Side-chain replacements in an antibody Fv against a Bacillota group-specific protein

The target was a protein from Bacillota annotated as a group-specific protein, possibly just one domain of it. Its sequence: MTKTPEPNWQPISALSMIANMIDNQLEDTNEQYTQLLEVNQQPCVLDDYTVCRIIQLHTDQLEFIPIYKKQLEKWQIEVHLTLTQQNEITRLQKQVEQWENVSTDILHLASILKEKTIEKILSKSDLELGIHSLQKYYNSKRYY

The binder was an antibody Fv, which started as: VH: QVQLQESGPGLVKPSETLSLTCTVSGFSISDAQWHWVRQAPGKGLEWLGVIDGGGEKKYNTPFTSRLTISVDTSKNQFSLKLSSVTAADTAVYYCARFLRLGFDHWGQGTLVTVSS VL: EIVLTQSPDFQSVTPKEKVTITCRASQSIMKNLHWYQQKPDQSPKLLIKHASILESGIPSRFSGSGSGTDFTLTINSLEAEDAATYYCQQNYSDIYTFGQGTKLEIK

A model of the two together, with the target as the first chain:
Amino acid sequence: MTKTPEPNWQPISALSMIANMIDNQLEDTNEQYTQLLEVNQQPCVLDDYTVCRIIQLHTDQLEFIPIYKKQLEKWQIEVHLTLTQQNEITRLQKQVEQWENVSTDILHLASILKEKTIEKILSKSDLELGIHSLQKYYNSKRYY
Amino acid sequence: QVQLQESGPGLVKPSETLSLTCTVSGFSISDAQWHWVRQAPGKGLEWLGVIDGGGEKKYNTPFTSRLTISVDTSKNQFSLKLSSVTAADTAVYYCARFLRLGFDHWGQGTLVTVSS
Amino acid sequence: EIVLTQSPDFQSVTPKEKVTITCRASQSIMKNLHWYQQKPDQSPKLLIKHASILESGIPSRFSGSGSGTDFTLTINSLEAEDAATYYCQQNYSDIYTFGQGTKLEIK
């Protein structure tokens, strides 16, 4: 299911599909945060392109997260919920809050990493360019 | 008009089972969540548990071993049984509907006294 | 278990004054906080749902605000009929809880 903002609010019958989308997004976001924390110990591993893509991804997700929050809220206010549906919506509200928090932490970490890319570090050197090829070779020996 | 009415014995002996029924009129019991809340004399509100029209239920932790809530959709009623009662269970017992984020309808409440 | 702590426990108030009652949750409950009024020998009555949504038929002098852990019920010009006990209640957990109550009396 797409994460693009559409004005069409979903019926309660889509609860399980929305639940899977939220749970998967949080899981993926947590994995990415863990990976970035590891990389932060060796900041010259990432290039400018990769860091910018991470920033864009989570900027976009933070723009869409309010739509998920509103969908969950609308179900609580407008629908005659069963107990199971009510409990699932409450669980998902917690998942979305966590997802928002971790995406925000990723953006903070990425902003730090943006100043530590291989391009940034080597631009302070007296040496000629050619650094992109050396970085790829060096990184493949380490991450194997 | 949605109305809830509690019924049952007002006096129960210690160690016996307190049993109440809530009769719902003007609304299908299948379409909401149905709760029991009690209030000891001079005290605050205490949530006991919930059942929905499909029979799914949840009980407040202190009551999990003594409380049974059930629903009878054919009679549009739901009920409470609380076993092994003591004087601490003396309270006004309310049935209530939780719908669209609130307890929007309550029964008038029934006092149940636990006394020998 | 999510504990709701109301403040004050009791308040004696002059008519026409503004009254503020607070409810603090032991953990974030987002906006899953509802307010009830209970007059002596009566069932509770829903005033505010979802922190700030005024229930139909409730006078506009009642309002609610807050999110997370700190919530406020406000009565902007107390009327004599507002003498009652007020409760907050949360449904963020599948085990619902009420605050201990705040009793308002008219001086």
């Amino acid at each position: 299911m797409t994460k693009t903002p559409e004005p069409n609010w979903q019926p309660i019958s889509a609860l399980s599909m929305i639940a899977n989308m939220i749970d998967n997004q949080l899981e993926d976001t947590n994995e990415q945060y863990t990976q970035l924390l590891e990389v932060n110990q060796q900041p010259c591993v990432l290039d400018d392109y990769t860091v910018c893509r991470i920033i864009q991804l989570h900027t976009d997700q933070l723009e869409f997260i309010p739509i998920y929050k509103k969908q969950l809220e609308k179900w609580q206010i407008e629908v005659h919920l069963t107990l199971t549906q009510q409990n699932e919506i409450t669980r998902l509200q917690k998942q979305v809050e966590q997802w928002e928090n971790v995406s925000t932490d990723i953006l903070h970490l990425a902003s730090i990493l943006k100043e530590k890319t291989i391009e940034k570090i080597l631009s302070k050197s007296d040496l000629e360019l050619g650094i992109h090829s050396l970085q790829k070779y060096y990184n493949s020996k380490r991450y194997y | 008009q949605v109305q809830l009415q509690e019924s049952g014995p007002g006096l129960v002996k210690p160690s016996e089972t307190l049993s109440l029924t809530c009769t719902v009129s003007g609304f299908s019991i299948s379409d909401a969540q149905w709760h029991w809340v009690r209030q000891a004399p001079g005290k605050g509100l205490e949530w006991l548990g919930v059942i929905d029209g499909g029979g799914e239920k949840k009980y407040n932790t202190p009551f999990t071993s003594r409380l049974t809530i059930s629903v009878d959709t054919s009679k549009n009623q739901f009920s409470l049984k609380l076993s092994s009662v003591t004087a601490a269970d003396t309270a006004v017992y309310y049935c209530a509907r939780f719908l669209r984020l609130g307890f929007d309808h309550w029964g008038q409440g029934t006092l149940v006294t636990v006394s020998s | 278990e999510i504990v709701l702590t109301q403040s004050p426990d009791f308040q004696s108030v002059t008519p026409k004054e503004k009254v503020t009652i607070t409810c603090r949750a032991s953990q974030s409950i987002m906006k899953n906080l509802h307010w009830y009024q209970q007059k002596p020998d009566q069932s509770p009555k829903l005033l505010i749902k979802h922190a700030s949504i005024l229930e139909s038929g409730i006078p506009s002098r009642f309002s609610g605000s807050g999110s997370g852990t700190d919530f406020t019920l406000t009565i902007n010009s107390l009327e004599a009929e507002d003498a009652a006990t007020y409760y907050c209640q949360q449904n963020y957990s599948d085990i619902y809880t009420f605050g201990q109550g705040t009793k308002l009396e008219i001086k």

The site consisted of a loop, V79 to T82, and the helical stretches on either side, roughly E73 to E78 and L83 to E97. Target residues have no prefix here, while H: and L: mark the binder's heavy and light chains, numbered sequentially rather than by an antibody scheme. Every structure and every effect on binding came from computational prediction, and none was measured. Each mutant was built on and compared with the best design so far, the baseline.

The first mutant, H:Q33D with H:K58M, was predicted to bind the target worse. In CDR-H1, H:Q33 had hydrogen-bonded to the backbone of L81 and rested against L83, whereas aspartate only grazed them. H:K58 had brushed L83, and methionine made no lasting contact. A short, charged side chain may suit position 33 poorly, but the two replacements were not tested separately.

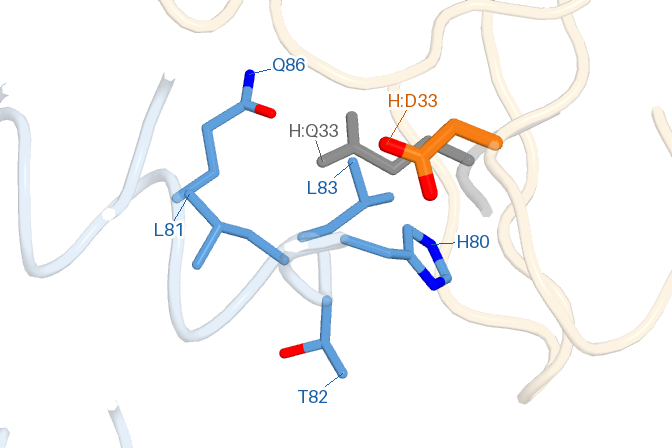
H:Q33D beside target H80, L81, T82, L83 and Q86, with the old side chain gray, the new one orange and the target's residues blue. Dashes in these pictures mark polar contacts in a single prediction; the text counts only contacts that most of the models share.

The binder was next changed by H:L101F and L:Y96R, and what followed was a predicted impairment of binding. In CDR-H3, leucine had lain against Q76 and I77, while phenylalanine kept only I77. L:R96 formed a hydrogen bond to Q86, which the tyrosine had hardly reached, and the backbone of L:Y92 bonded to T90. The new hydrogen bonds evidently did not cover the cost of the ring, the added charge, or both.

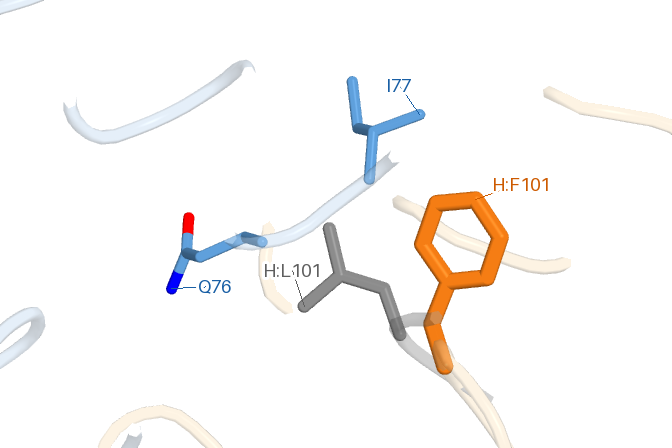
H:L101F with target Q76 and I77.

What L:Y96F produced in the model was essentially unaltered binding. Removing the hydroxyl from this CDR-L3 residue ended its faint contact with Q86, which suggests that the contact was worth little.

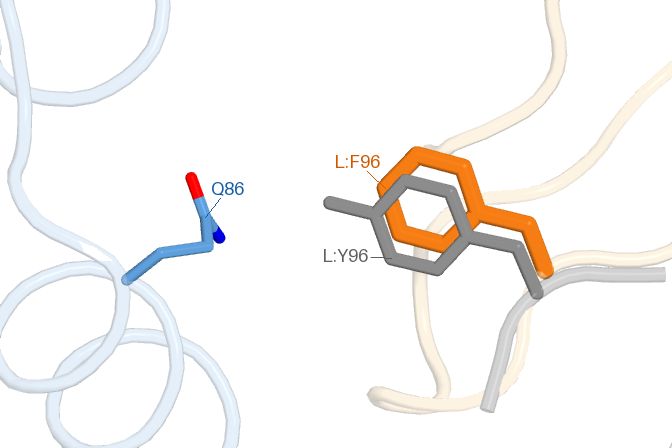
L:Y96F near target Q86.

Put simply, L:D94I was expected to leave the binder sticking much as before. The aspartate, also in CDR-L3, had only skimmed N87, and the hydrophobic isoleucine found no steady partner. The starting design remained the baseline.

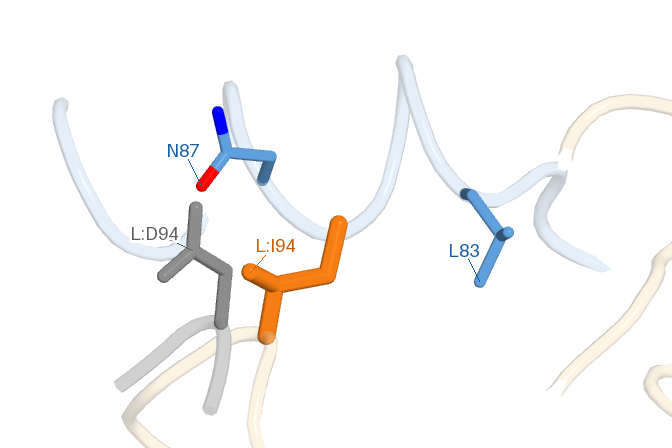
L:D94I with target L83 and N87.

The H:L101M mutant was predicted to bind the target better and became the baseline. Methionine packed against Q76 but gave up leucine's contact with I77, and the hydrogen bond from L:N32 to Q76 also disappeared. Those losses do not explain a gain. Possibly the flexible, unbranched side chain fitted the helix surface more comfortably.

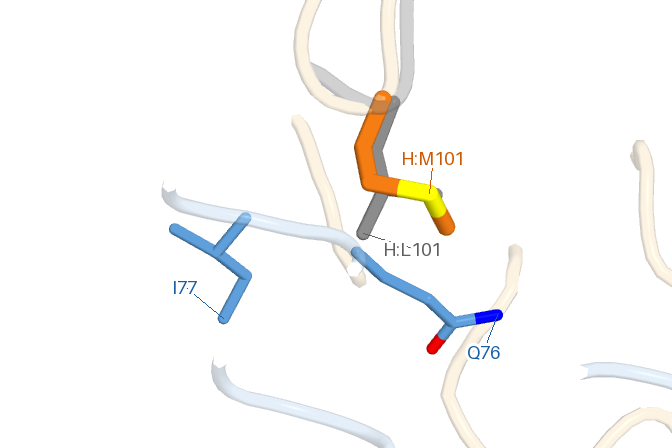
H:L101M beside target Q76 and I77.

The neighbouring position was then changed by H:R100K, with no net effect on computed binding. Arginine had packed against I77 and E78 and hydrogen-bonded to the E78 backbone. Lysine lost the bond but kept the packing and also lay against H80, so either long, positive side chain seemed adequate. The baseline kept arginine.

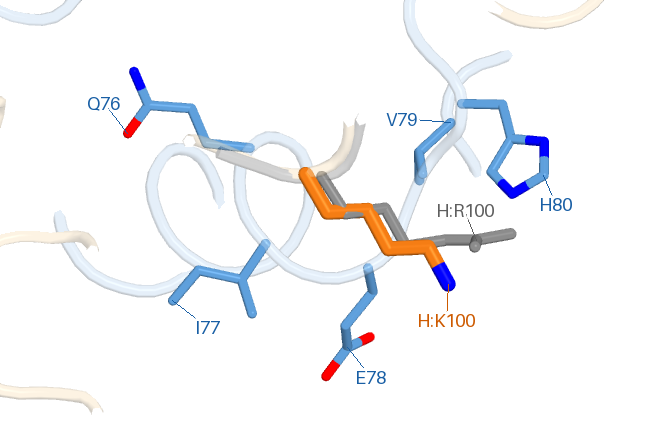
H:R100K alongside target residues Q76 to H80.

What H:E56A produced was, by prediction, about the same binding. Alanine in this CDR-H2 position still touched L83, as glutamate had, so the carboxylate appeared dispensable. Elsewhere, L:S28 and L:Y92 gained hydrogen bonds to E97 and L:M30 met K69, while H:R100 lost its bond to the E78 backbone. The replacement was not carried forward.

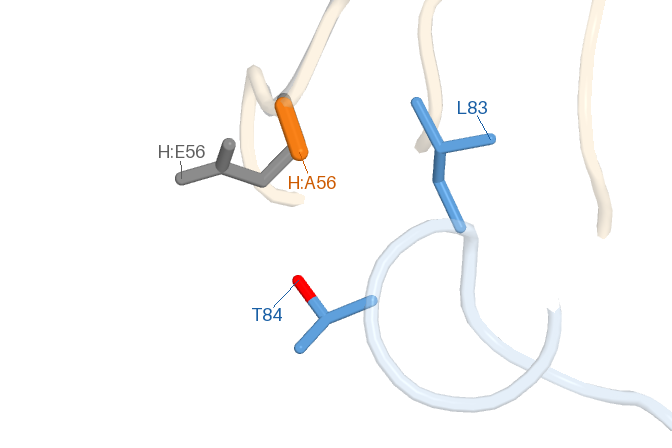
H:E56A with target L83 and T84.

In short, H:K58V with L:Y92E left the modelled grip on the target about where it was. Valine, like lysine, hardly reached L83. In CDR-L3, glutamate preserved the tyrosine's packing against T90 and K94 and added a salt bridge to K94. L:N32 regained its bond to Q76, and L:H50 came off I77. An exposed salt bridge often barely repays the cost of displacing water from its charges, which may have applied here. Neither replacement was kept.

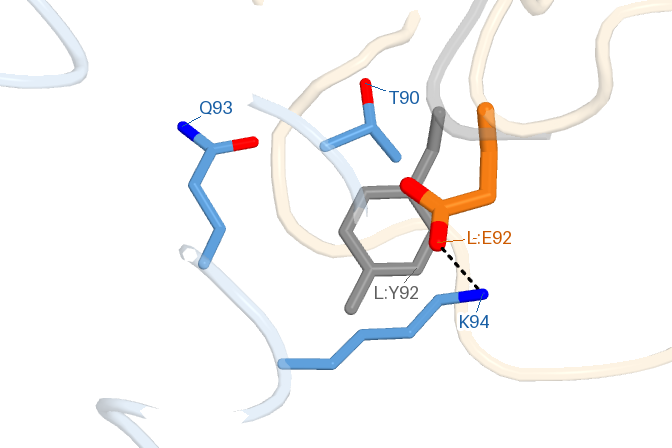
L:Y92E beside target T90, Q93 and K94.

The H:M101H mutant was predicted to bind worse. Histidine packed against Q76 as methionine had, and the bond from L:N32 to Q76 returned, so the contacts alone do not account for the drop. Together with the phenylalanine mutant, this hinted that a rigid ring fits position 101 poorly, although phenylalanine was never tested alone.

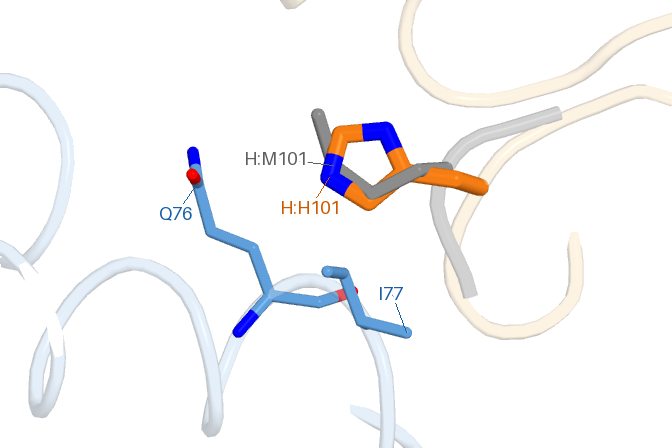
H:M101H with target Q76 and I77.

The binder was then changed by H:V50Y and H:F98V, and a large predicted impairment followed. H:V50 in CDR-H2 had sat against L83, while H:F98 in CDR-H3 had only grazed Q86. The mutant could not be placed reliably on the target, so its contacts are unknown. Tyrosine might have crowded L83, or losing the phenylalanine might have undermined the shape of CDR-H3.

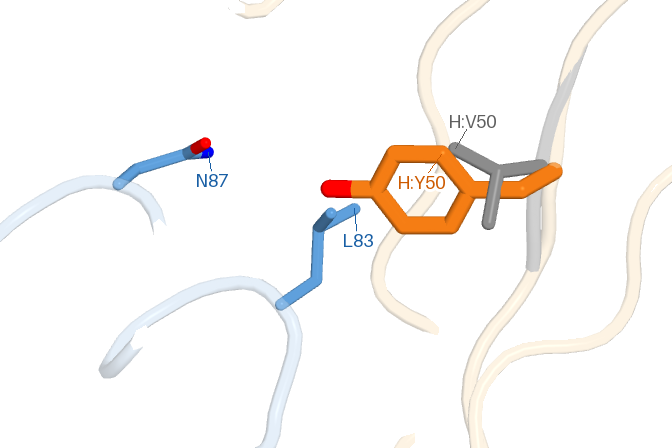
H:V50Y laid onto the baseline's pose, with target L83 and N87.

What H:D52N produced was weaker predicted binding. This CDR-H2 aspartate had both packed against L83 and hydrogen-bonded to its backbone, and asparagine retained only the packing. The bonds from H:Q33 to the L81 backbone and from H:R100 to the E78 backbone went too. New ones from H:E56 to T84 and from L:S28 to E97 did not make up the difference. The two side chains are almost the same size, so the likely distinction is that a carboxylate accepts a hydrogen bond from a backbone NH more strongly than an amide does.

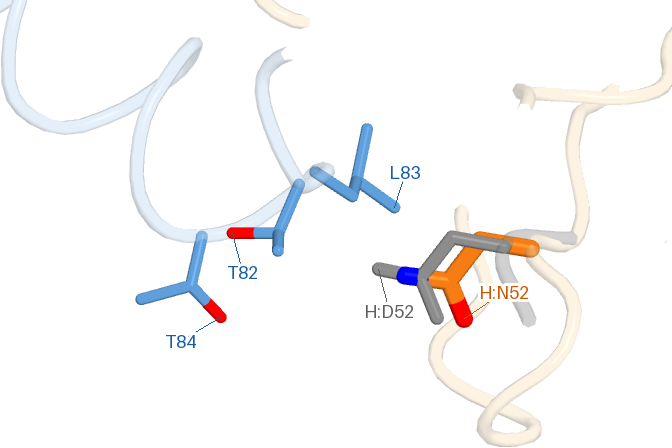
H:D52N beside target T82, L83 and T84.

Put simply, L:Y92W with L:D94E was predicted to make the binder stick more tightly, and both joined H:L101M in the baseline. Tryptophan covered T90 and K94 as tyrosine had and extended to Q93. Glutamate, one methylene longer than aspartate, packed against N87 instead of skimming it. Both plausibly helped CDR-L3 reach along the helix, but neither can be credited alone.

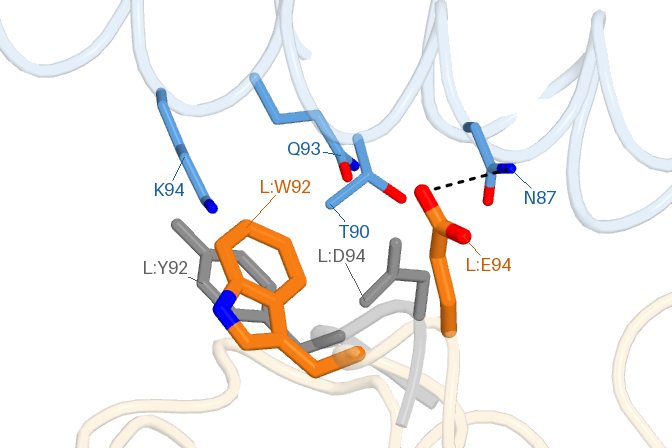
L:Y92W and L:D94E with target N87, T90, Q93 and K94.

The H:Q33H mutant was computed to bind about as well as this baseline and was set aside. Glutamine here bonded to both the L81 backbone and Q86 and packed against L83. Histidine kept the Q86 bond and the L83 contact but lost the backbone bond, which therefore did not seem essential.

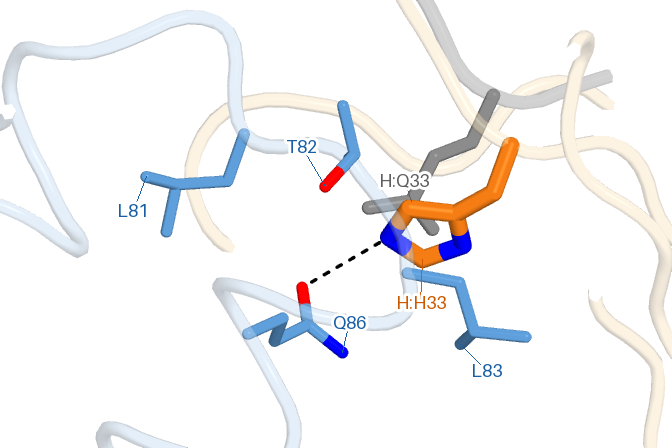
H:Q33H beside target L81, T82, L83 and Q86.

The same position was changed by H:Q33N. What followed was enhanced predicted binding, and the replacement entered the baseline. Asparagine held the bond to the L81 backbone but let go of L83 and Q86, while H:F27 and H:R100 lost their contacts with H80. The contacts offer no clear reason for the gain. Perhaps the shorter amide made the backbone bond with less flexibility to give up. Unlike the similarly sized aspartate, it is also neutral and can donate a hydrogen bond.

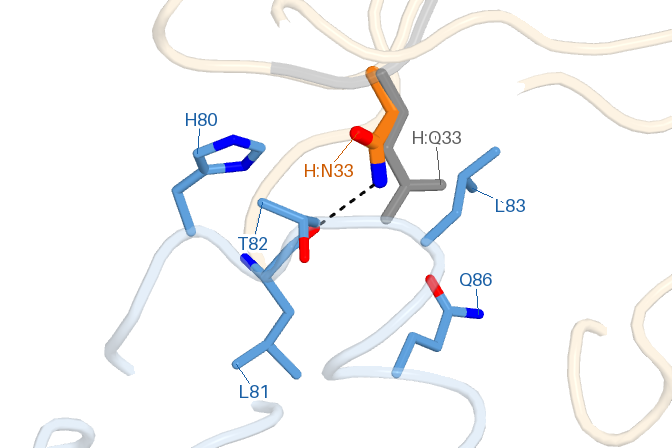
H:Q33N with target H80, L81, T82, L83 and Q86.

What L:E94P produced was practically unchanged predicted binding, and it was not kept. In this baseline, glutamate both packed against N87 and hydrogen-bonded to it. Proline scarcely touched N87, and H:E56 lost its contact with L83. As with the earlier isoleucine, position 94 appeared tolerant.

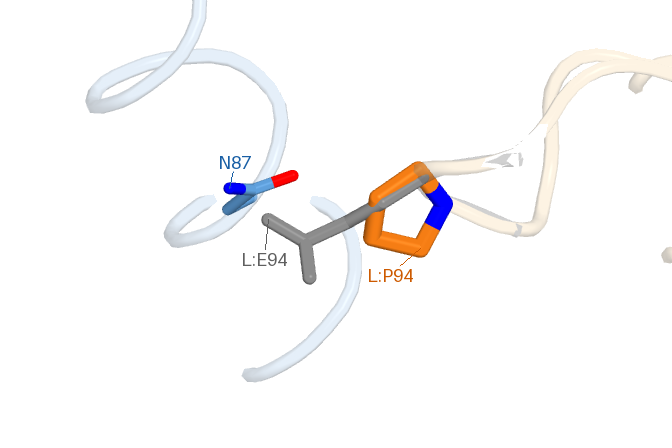
L:E94P near target N87.

The best design overall carried H:Q33N, H:L101M, L:Y92W and L:D94E. It was predicted to bind far better than the start, with a confidently modelled interface. Its sequence: VH: QVQLQESGPGLVKPSETLSLTCTVSGFSISDANWHWVRQAPGKGLEWLGVIDGGGEKKYNTPFTSRLTISVDTSKNQFSLKLSSVTAADTAVYYCARFLRMGFDHWGQGTLVTVSS VL: EIVLTQSPDFQSVTPKEKVTITCRASQSIMKNLHWYQQKPDQSPKLLIKHASILESGIPSRFSGSGSGTDFTLTINSLEAEDAATYYCQQNWSEIYTFGQGTKLEIK

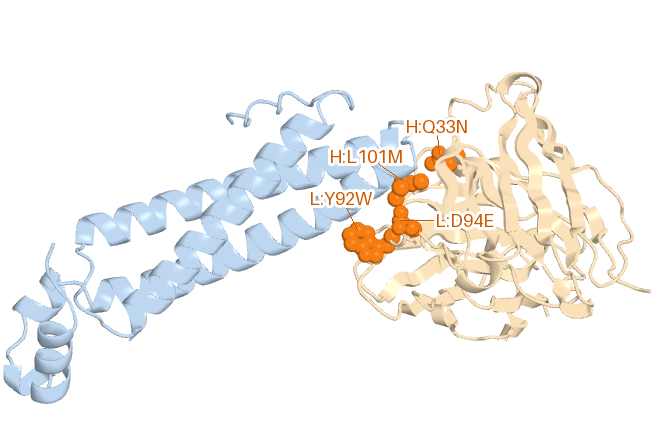
The final complex, with the target pale blue, the binder pale orange and the side chains that differ from the start as orange spheres.

For this target, the predictions favored a heavy chain that hydrogen-bonded to the backbone in and beside the loop, with asparagine at H:33 for L81 and aspartate at H:52 for L83. Around those bonds, H:V50 packed against L83, H:D31 and H:L99 met H80, and a long positive residue at H:100 lay along I77 and E78. On the first helix, flexible methionine was preferred at H:101 against Q76, with L:H50 and L:I53 covering I77. On the second, the favored combination was a broad tryptophan at L:92 across T90, Q93 and K94 with glutamate at L:94, though the latter was replaceable.

The predictions tolerated alanine at H:56 and phenylalanine at L:96. They went against asparagine at H:52 and histidine at H:101, against the pairs H:Q33D with H:K58M and H:L101F with L:Y96R, and most strongly against H:V50Y with H:F98V. Extra hydrogen bonds or a salt bridge were no guarantee of better predicted binding, and the length and shape of each side chain seemed to matter at least as much.